# Nanobody variants against a DUF4248 domain-containing protein

The target is a DUF4248 domain-containing protein from Bacteroidales.

Target sequence: MKNSNCETMGDEAEELPVHPYSKSELARAYAPEIGDRSALNRLSRWMRRNEELYSALLQTGYRPTQQIFTCKQVGLIFEYLGRP

Starting nanobody, numbered sequentially along the chain: DVQLVESGGGLVQAGGSLRVSCAASGRTDDDLTVGWFRQAPGKEREFVAAIQWAIGRTYYADSVKGRFTISRDSAKNTVYLQMNSLKPEDTAVYYCAAVEQYFVRGIDLSDKYDYWGQGTQVTVSS

The predicted pose of the binder on its target:
Amino acid sequence: MKNSNCETMGDEAEELPVHPYSKSELARAYAPEIGDRSALNRLSRWMRRNEELYSALLQTGYRPTQQIFTCKQVGLIFEYLGRP
Amino acid sequence: DVQLVESGGGLVQAGGSLRVSCAASGRTDDDLTVGWFRQAPGKEREFVAAIQWAIGRTYYADSVKGRFTISRDSAKNTVYLQMNSLKPEDTAVYYCAAVEQYFVRGIDLSDKYDYWGQGTQVTVSS
Repeated sequence: MKNSNCETMGDEAEELPVHPYSKSELARAYAPEIGDRSALNRLSRWMRRNEELYSALLQTGYRPTQQIFTCKQVGLIFEYLGRP
Repeated sequence: DVQLVESGGGLVQAGGSLRVSCAASGRTDDDLTVGWFRQAPGKEREFVAAIQWAIGRTYYADSVKGRFTISRDSAKNTVYLQMNSLKPEDTAVYYCAAVEQYFVRGIDLSDKYDYWGQGTQVTVSS
């Protein structure tokens, strides 16, 4: 049985847990020094440029119009882009 | 296209320090990841360190942690590798590599990097 992405081993001492986040929340975590629109654009660009990540996100049912990343999607983002 | 030119290599005694530089030109945005790899004679190229330009986050191979520091100077479009407490086993040609992508998974894999410099020789004598 595959475990959910929300129950990752090794979450000790990590700043941001694997949980659902809105796109804006996660974008701000990666780029706290810029405005929300720019942060969202940067995260979107990072996701699309990483073909392995973006393919994996699409396989989870990710849609660009989605407002909230699921736990599984957040896990993938943290794996490929690193935690914020 | 990104062009990379390394400089600063040379001969140094064990325990000494040396800084190598990688001047990067031609990049189009801040999504640049820059890495240092090295190759000793008869060995495979191995990862040393990387920096992600946009946020300045750094990564190191275990063999160099605590001794080497990677940094960037945005005004000069240059990445530095400060190498302290050098050992003879650090002797190698050091290559600068880059890719216009932000990522962590695979940051130590040379095939993830699209652009490569010609290398600079670092020799550490006992």

All structures and binding effects here are computed, not measured, and may be mistaken.

## 1. V104N

What happens when the binder's Val104, in CDR3, becomes asparagine?

The swap is predicted to weaken binding, so the starting design remains the parent sequence. Val104 rests against the target's Leu81 and Gly82, and its backbone hydrogen-bonds to that of the target's Tyr80. The variant has no reliable pose, but a polar amide is probably a poor partner for this nonpolar spot.

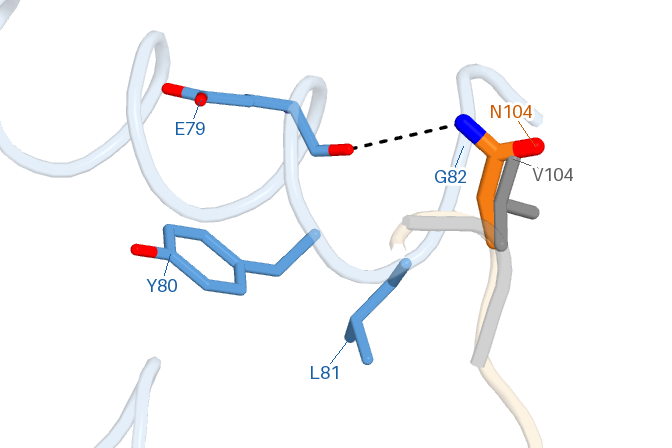
V104N near the target's Glu79, Tyr80, Leu81 and Gly82, with the old side chain in gray, the new one in orange and target residues in blue. Here and below, any dashes link polar atoms that lie close in one sampled model; the text goes by what most predictions agree on, which may be fewer bonds.

## 2. D31T

How does the binder fare with threonine in place of Asp31, in CDR1?

The predicted effect is strongly negative, and the swap is dropped. Asp31 forms salt bridges with the target's Arg45 and Arg49 and a hydrogen bond with its Trp46. The variant cannot be placed with confidence. Neutral and branched close to the backbone, threonine may offer neither the charge nor the reach to engage these helix residues.

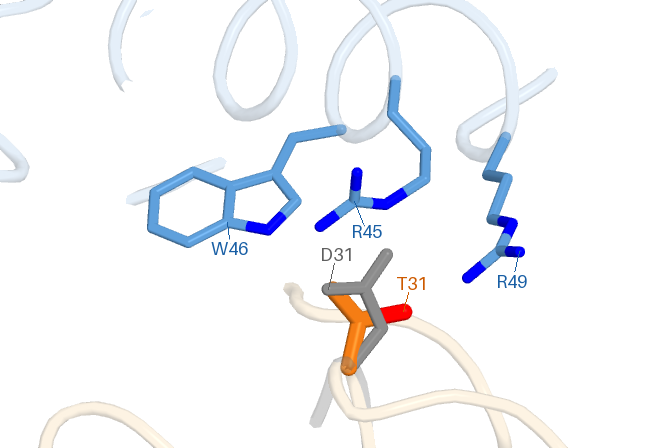
D31T laid onto the earlier design's pose, with the target's Arg45, Trp46 and Arg49.

## 3. Y102T and F103Y

What follows from changing two CDR3 neighbors, Tyr102 to threonine and Phe103 to tyrosine?

The pair is predicted to be damaging and is not kept. Tyr102 lies against the target's Trp46 and Leu81, while Phe103 only grazes its Asn50, Tyr80 and Leu81. Threonine offers much less nonpolar surface than a ring, but with two swaps and an uncertain pose, neither can be singled out.

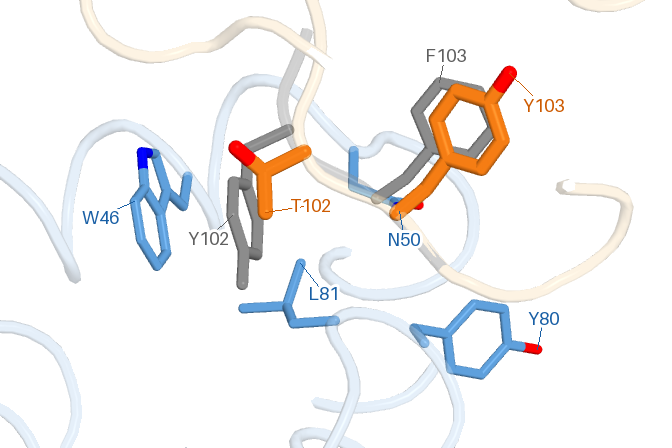
Y102T and F103Y with the target's Trp46, Asn50, Tyr80 and Leu81.

## 4. Y102R

What does arginine do in place of the binder's Tyr102?

It is predicted to weaken binding greatly, leaving the parent sequence unchanged. No dependable pose emerges. Tyrosine's partners, the target's Trp46 and Leu81, are hydrophobic, and several target arginines lie along the Trp46 helix, so a positive charge is plausibly both costly to bury and repelled.

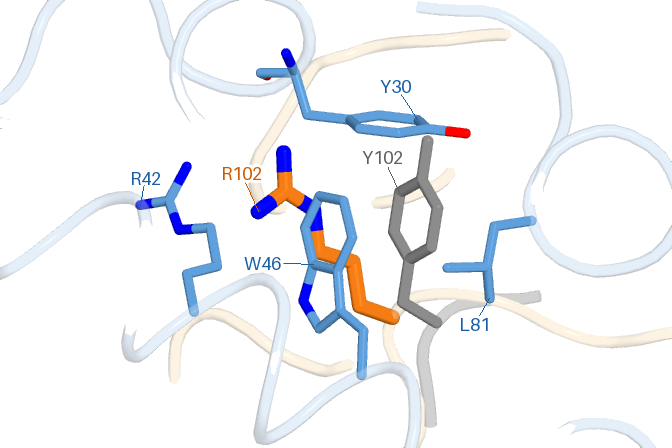
Y102R laid onto the earlier design's pose, with the target's Tyr30, Arg42, Trp46 and Leu81.

## 5. Y102M

What does methionine do at the same position?

This swap is predicted to be advantageous, and the variant becomes the parent sequence. Met102 covers the target's Trp46 and Leu81 as tyrosine did, and its flexible, nonpolar chain may fit them more easily.

The binder's CDR2 also engages further: Gln52 hydrogen-bonds to the backbone of the target's Leu81, Ala54 meets Trp46, and Arg57 forms a salt bridge with Glu15. In exchange, the binder's Gln101 and Arg105 lose hydrogen bonds to the target backbone at Arg49 and Tyr80, respectively.

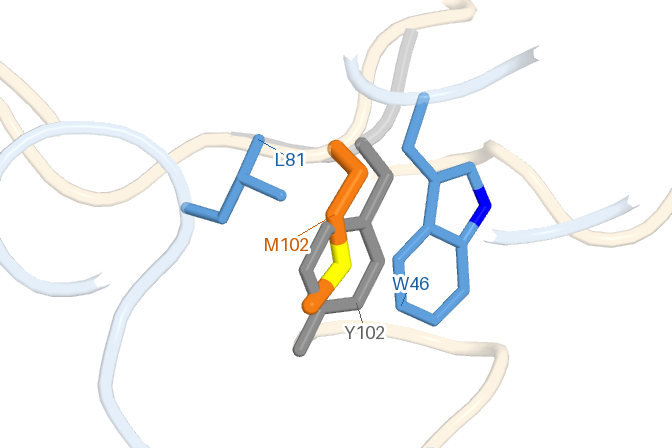
Y102M with the target's Trp46 and Leu81.

## 6. F103I

How does isoleucine compare with the binder's Phe103?

The predicted effect is negative, so phenylalanine stays. Ile103 still brushes the target's Asn50 and Tyr80 but no longer reaches Leu81, while the binder's Gln101 gains contact with the target's Arg49. Such small changes explain little. Branching at the beta carbon, next to the backbone, may disturb the loop's shape.

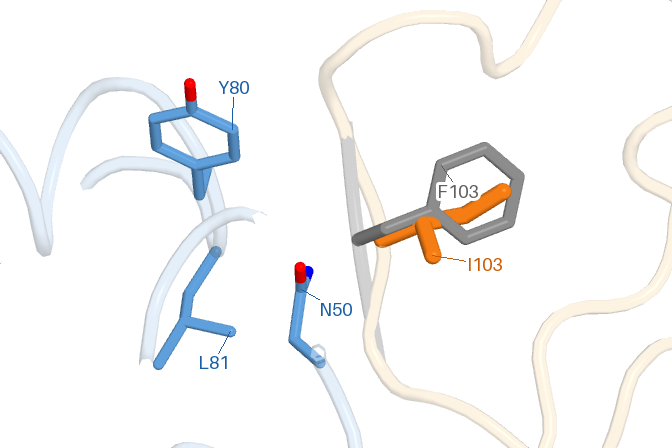
F103I with the target's Asn50, Tyr80 and Leu81.

## 7. V104A

What is the effect of alanine in place of the binder's Val104?

Alanine is predicted to strengthen binding and joins Met102 in the parent sequence. Valine lies against the target's Tyr80, Leu81 and Gly82. Alanine keeps only the Leu81 packing, along with the backbone hydrogen bond to Tyr80.

Although the binder's Asp31 loses its packing against the target's Arg49, Arg105 regains its backbone bond to the target's Tyr80. A smaller side chain may let the two backbones pair more comfortably.

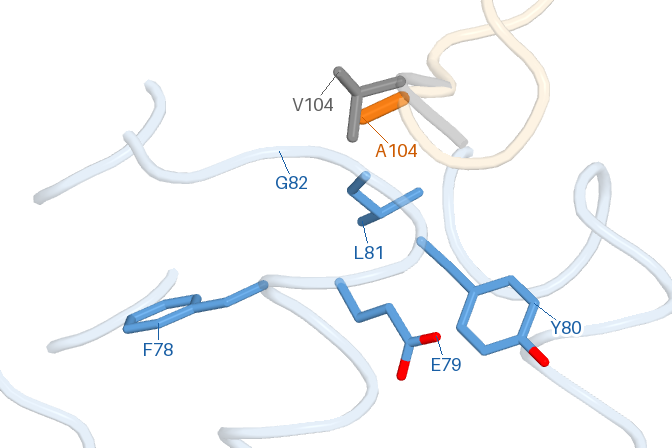
V104A with the target's Phe78, Glu79, Tyr80, Leu81 and Gly82.

## 8. R57E

What happens when Arg57, in the binder's CDR2, becomes glutamate?

The swap is predicted to be severely damaging and is discarded. Arg57 forms a salt bridge with the target's Glu15, lies along its Arg83, and hydrogen-bonds to the backbone of Arg83 and Pro84. Glu57 holds no lasting contact with the target. It cannot donate those hydrogen bonds, and Glu15 probably repels it.

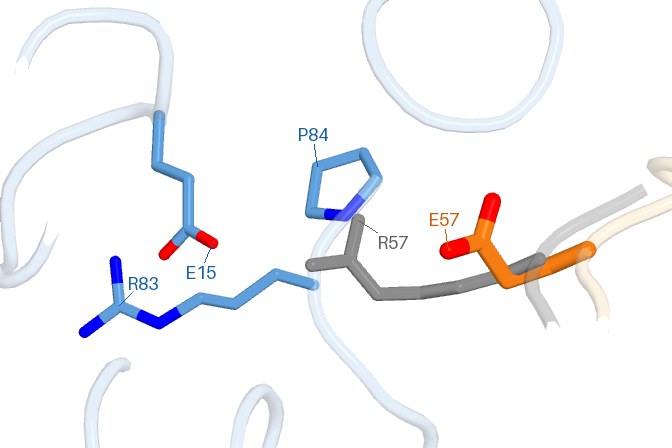
R57E with the target's Glu15, Arg83 and Pro84.

## 9. E100L

How does leucine fare in place of Glu100, in the binder's CDR3?

It is predicted to be tolerated, with no clear gain, so the parent sequence stands. Both residues make only glancing contact with the target's Arg49. Glutamate forms no salt bridge there, which may be why its charge is dispensable.

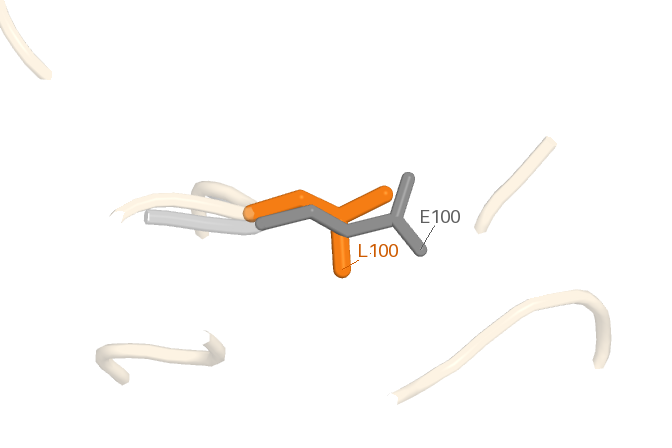
E100L, with no target residue near enough to be drawn.

## 10. F103Y and A104I

What comes of pairing tyrosine at binder position 103 with isoleucine at 104?

Together they are predicted to weaken binding sharply, and neither is adopted. The pose becomes uncertain, casting doubt on both Phe103's light contacts and Ala104's backbone bond to the target's Tyr80. Isoleucine may crowd a site where alanine does better than valine, but this variant cannot separate the two swaps.

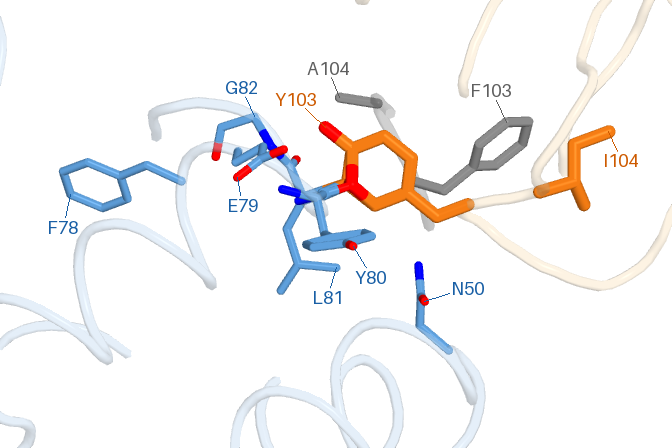
F103Y and A104I with the target's Asn50, Phe78, Glu79, Tyr80, Leu81 and Gly82.

## 11. E100V

What about valine in place of the binder's Glu100?

The predicted effect is neutral, and glutamate is retained. Valine, like glutamate and leucine, just skims the target's Arg49. With three different side chains faring alike, this one appears to contribute little to the interface.

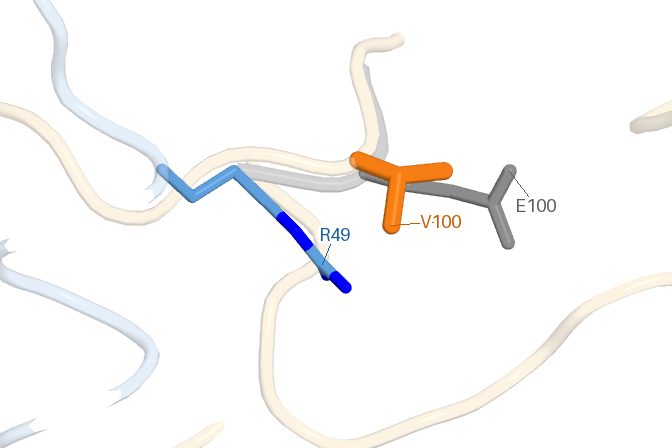
E100V with the target's Arg49.

## 12. M102P

How does the binder respond to proline in place of Met102?

Proline is predicted to be damaging, so methionine stays. Pro102 keeps contact with the target's Trp46 but loses Leu81. The binder's Ile55 now meets Trp46, and the backbone of Glu100 bonds to the target's Arg49, evidently without making up the loss. Proline's short ring seems unable to span both hydrophobic partners, and it also constrains the loop.

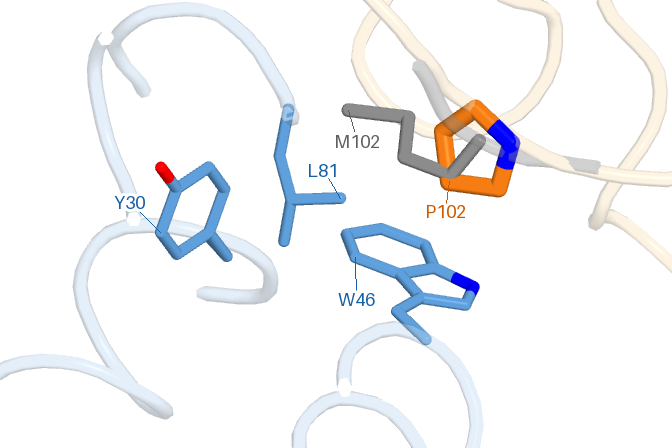
M102P with the target's Tyr30, Trp46 and Leu81.

## 13. F103L

How does leucine compare with the binder's Phe103?

This swap is predicted to be tolerated but is not carried forward. Leu103 lightly touches the target's Asn50 and Tyr80. Elsewhere, the binder's Asp31 regains packing with the target's Arg49 and Gln101 hydrogen-bonds to Asn50, while Arg57 loses its bond to the backbone of Pro84.

Leucine has the same partners as isoleucine yet fares better, which suggests that the position of the branch matters.

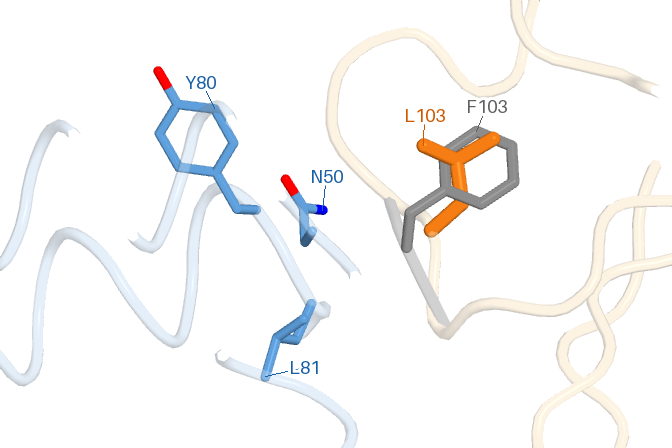
F103L with the target's Asn50, Tyr80 and Leu81.

## 14. A54S

What does serine do in place of Ala54, in the binder's CDR2?

Predicted binding is essentially unchanged, and the parent sequence keeps alanine. Both small side chains sit against the target's Trp46, and in the variant the binder's Asp31 also rests against the target's Arg49. Serine's hydroxyl finds no hydrogen-bond partner on the target, so it seems to fit without adding anything.

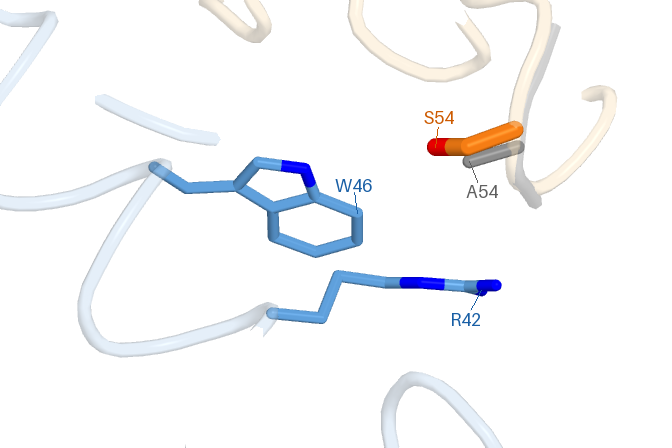
A54S with the target's Arg42 and Trp46.

## 15. R57L and K112Y

What follows when the binder's Arg57 becomes leucine and Lys112, in CDR3, becomes tyrosine?

The predicted effect is strongly negative, and both swaps are dropped. Leu57 touches the target's Gly82 but gives up arginine's links to Glu15, Arg83 and Pro84. Tyr112 makes a hydrogen bond to the target's Glu52 where lysine made a salt bridge. The binder's Arg105 also loses its backbone bond to the target's Tyr80.

Losing the charge pairing at both sites is a likely cause, though each swap's share is unknown.

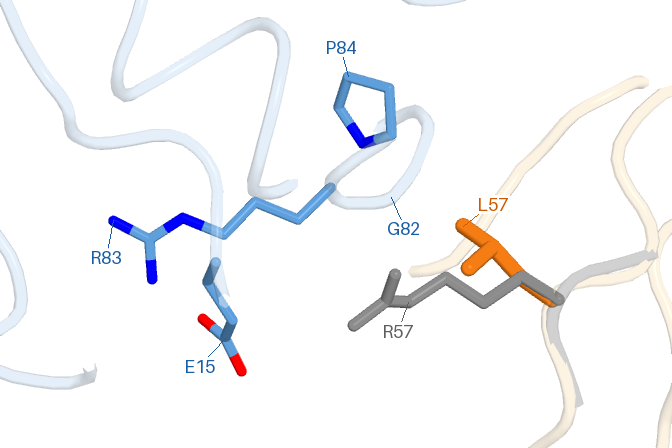
R57L with the target's Glu15, Gly82, Arg83 and Pro84.

## 16. F103Y

What does tyrosine at binder position 103 do on its own?

It is predicted to weaken binding and is not kept. Tyr103 presses against the target's Asn50, replacing phenylalanine's faint contacts with Asn50, Tyr80 and Leu81. The added hydroxyl may shift the ring unfavorably without earning a hydrogen bond.

The loss is smaller than in variant 10, which has the same parent sequence, suggesting that A104I adds harm of its own there.

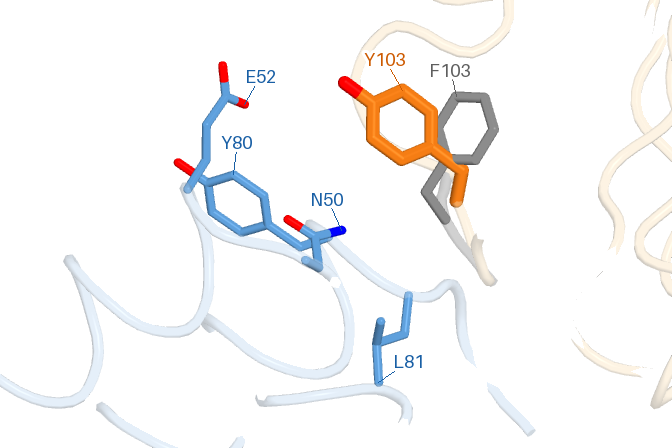
F103Y with the target's Asn50, Glu52, Tyr80 and Leu81.

## 17. D31Q and Q101L

How does the binder fare with glutamine for Asp31 in CDR1 and leucine for Gln101 in CDR3?

The combination is predicted to be advantageous and becomes the parent sequence. Gln31 gives up aspartate's salt bridges to the target's Arg45 and Arg49 and its hydrogen bond to Trp46, but lies against all three. Leu101 trades a hydrogen bond to the backbone of Arg49 for packing against Arg49 and Asn50.

The binder's Asp30 now hydrogen-bonds to the target's Trp46, and the backbones of Glu100 and Met102 bond to its Arg49 and Asn50, respectively. The binder's Arg105 loses its backbone bond to the target's Tyr80.

Arginine has a long hydrocarbon stem, and covering it may compensate for the lost charge pairing. Neither swap is tested alone, so the credit belongs to the pair.

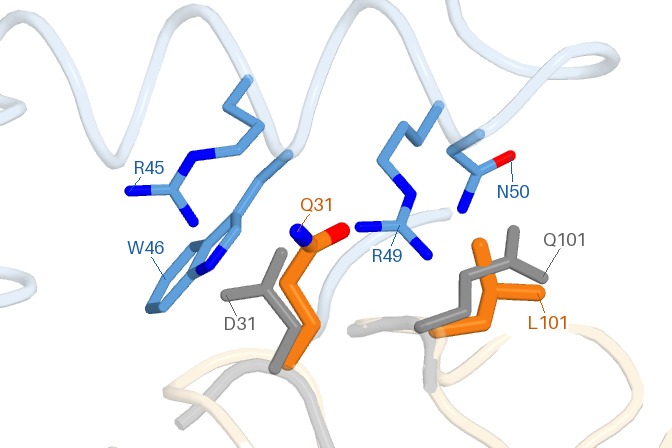
D31Q and Q101L with the target's Arg45, Trp46, Arg49 and Asn50.

## 18. F103V

What is the effect of valine in place of the binder's Phe103?

Valine is predicted to be damaging, so the parent sequence stands. Of phenylalanine's three faint target contacts, only Tyr80 remains. The binder's Ala104 gains packing with the target's Leu81, but Leu101 loses Asn50. As with isoleucine, beta branching may distort the loop.

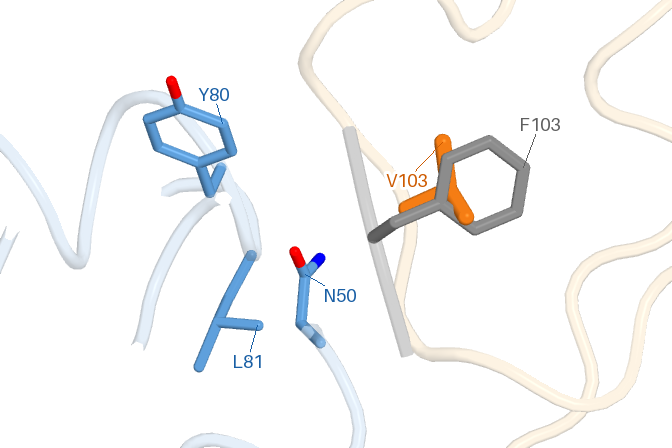
F103V with the target's Asn50, Tyr80 and Leu81.

## What this target wants from a binder

The best design is variant 17, which carries D31Q, Q101L, Y102M and V104A. It is predicted to bind far better than the starting nanobody, and its interface is modelled with confidence.

Final sequence: DVQLVESGGGLVQAGGSLRVSCAASGRTDDQLTVGWFRQAPGKEREFVAAIQWAIGRTYYADSVKGRFTISRDSAKNTVYLQMNSLKPEDTAVYYCAAVELMFARGIDLSDKYDYWGQGTQVTVSS

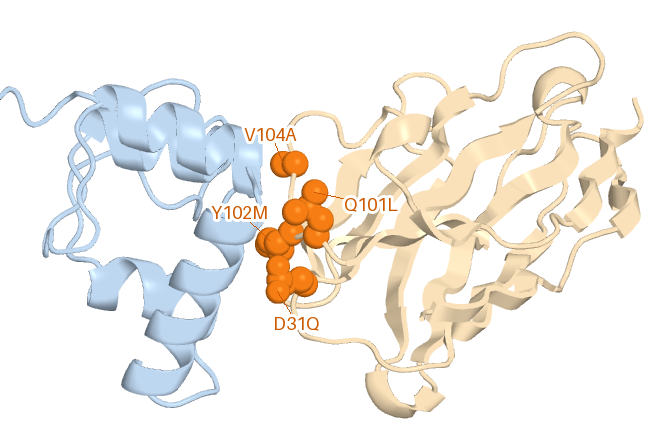
The whole final complex, with the target in pale blue, the binder in pale orange and side chains that differ from the start as orange spheres.

At the center, the predictions favor a flexible, nonpolar residue at binder position 102, with methionine spanning the target's Trp46 and Leu81. Position 104 does best with little bulk, as alanine, where its backbone pairs with the target's Tyr80. Position 103 makes little contact yet is selective, preferring phenylalanine or leucine.

Along the target's Arg45, Trp46, Arg49 and Asn50, the favored combination is Gln31 with Leu101. A negative charge at binder position 31 is therefore not essential in this setting, where neighboring Asp30 forms salt bridges with the target's Arg42 and Arg45.

The predictions also favor keeping the binder's Arg57 opposite the target's Glu15 and Arg83. The binder's Arg105 and Lys112 pair with the target's Glu79 and Glu52, although neither is tested alone. Binder position 100 accepts leucine or valine, and 54 accepts serine, without predicted gain.

The swaps to avoid, by these predictions, are threonine at 31, glutamate at 57, arginine or proline at 102, tyrosine or beta-branched residues at 103, and asparagine or, probably, isoleucine at 104.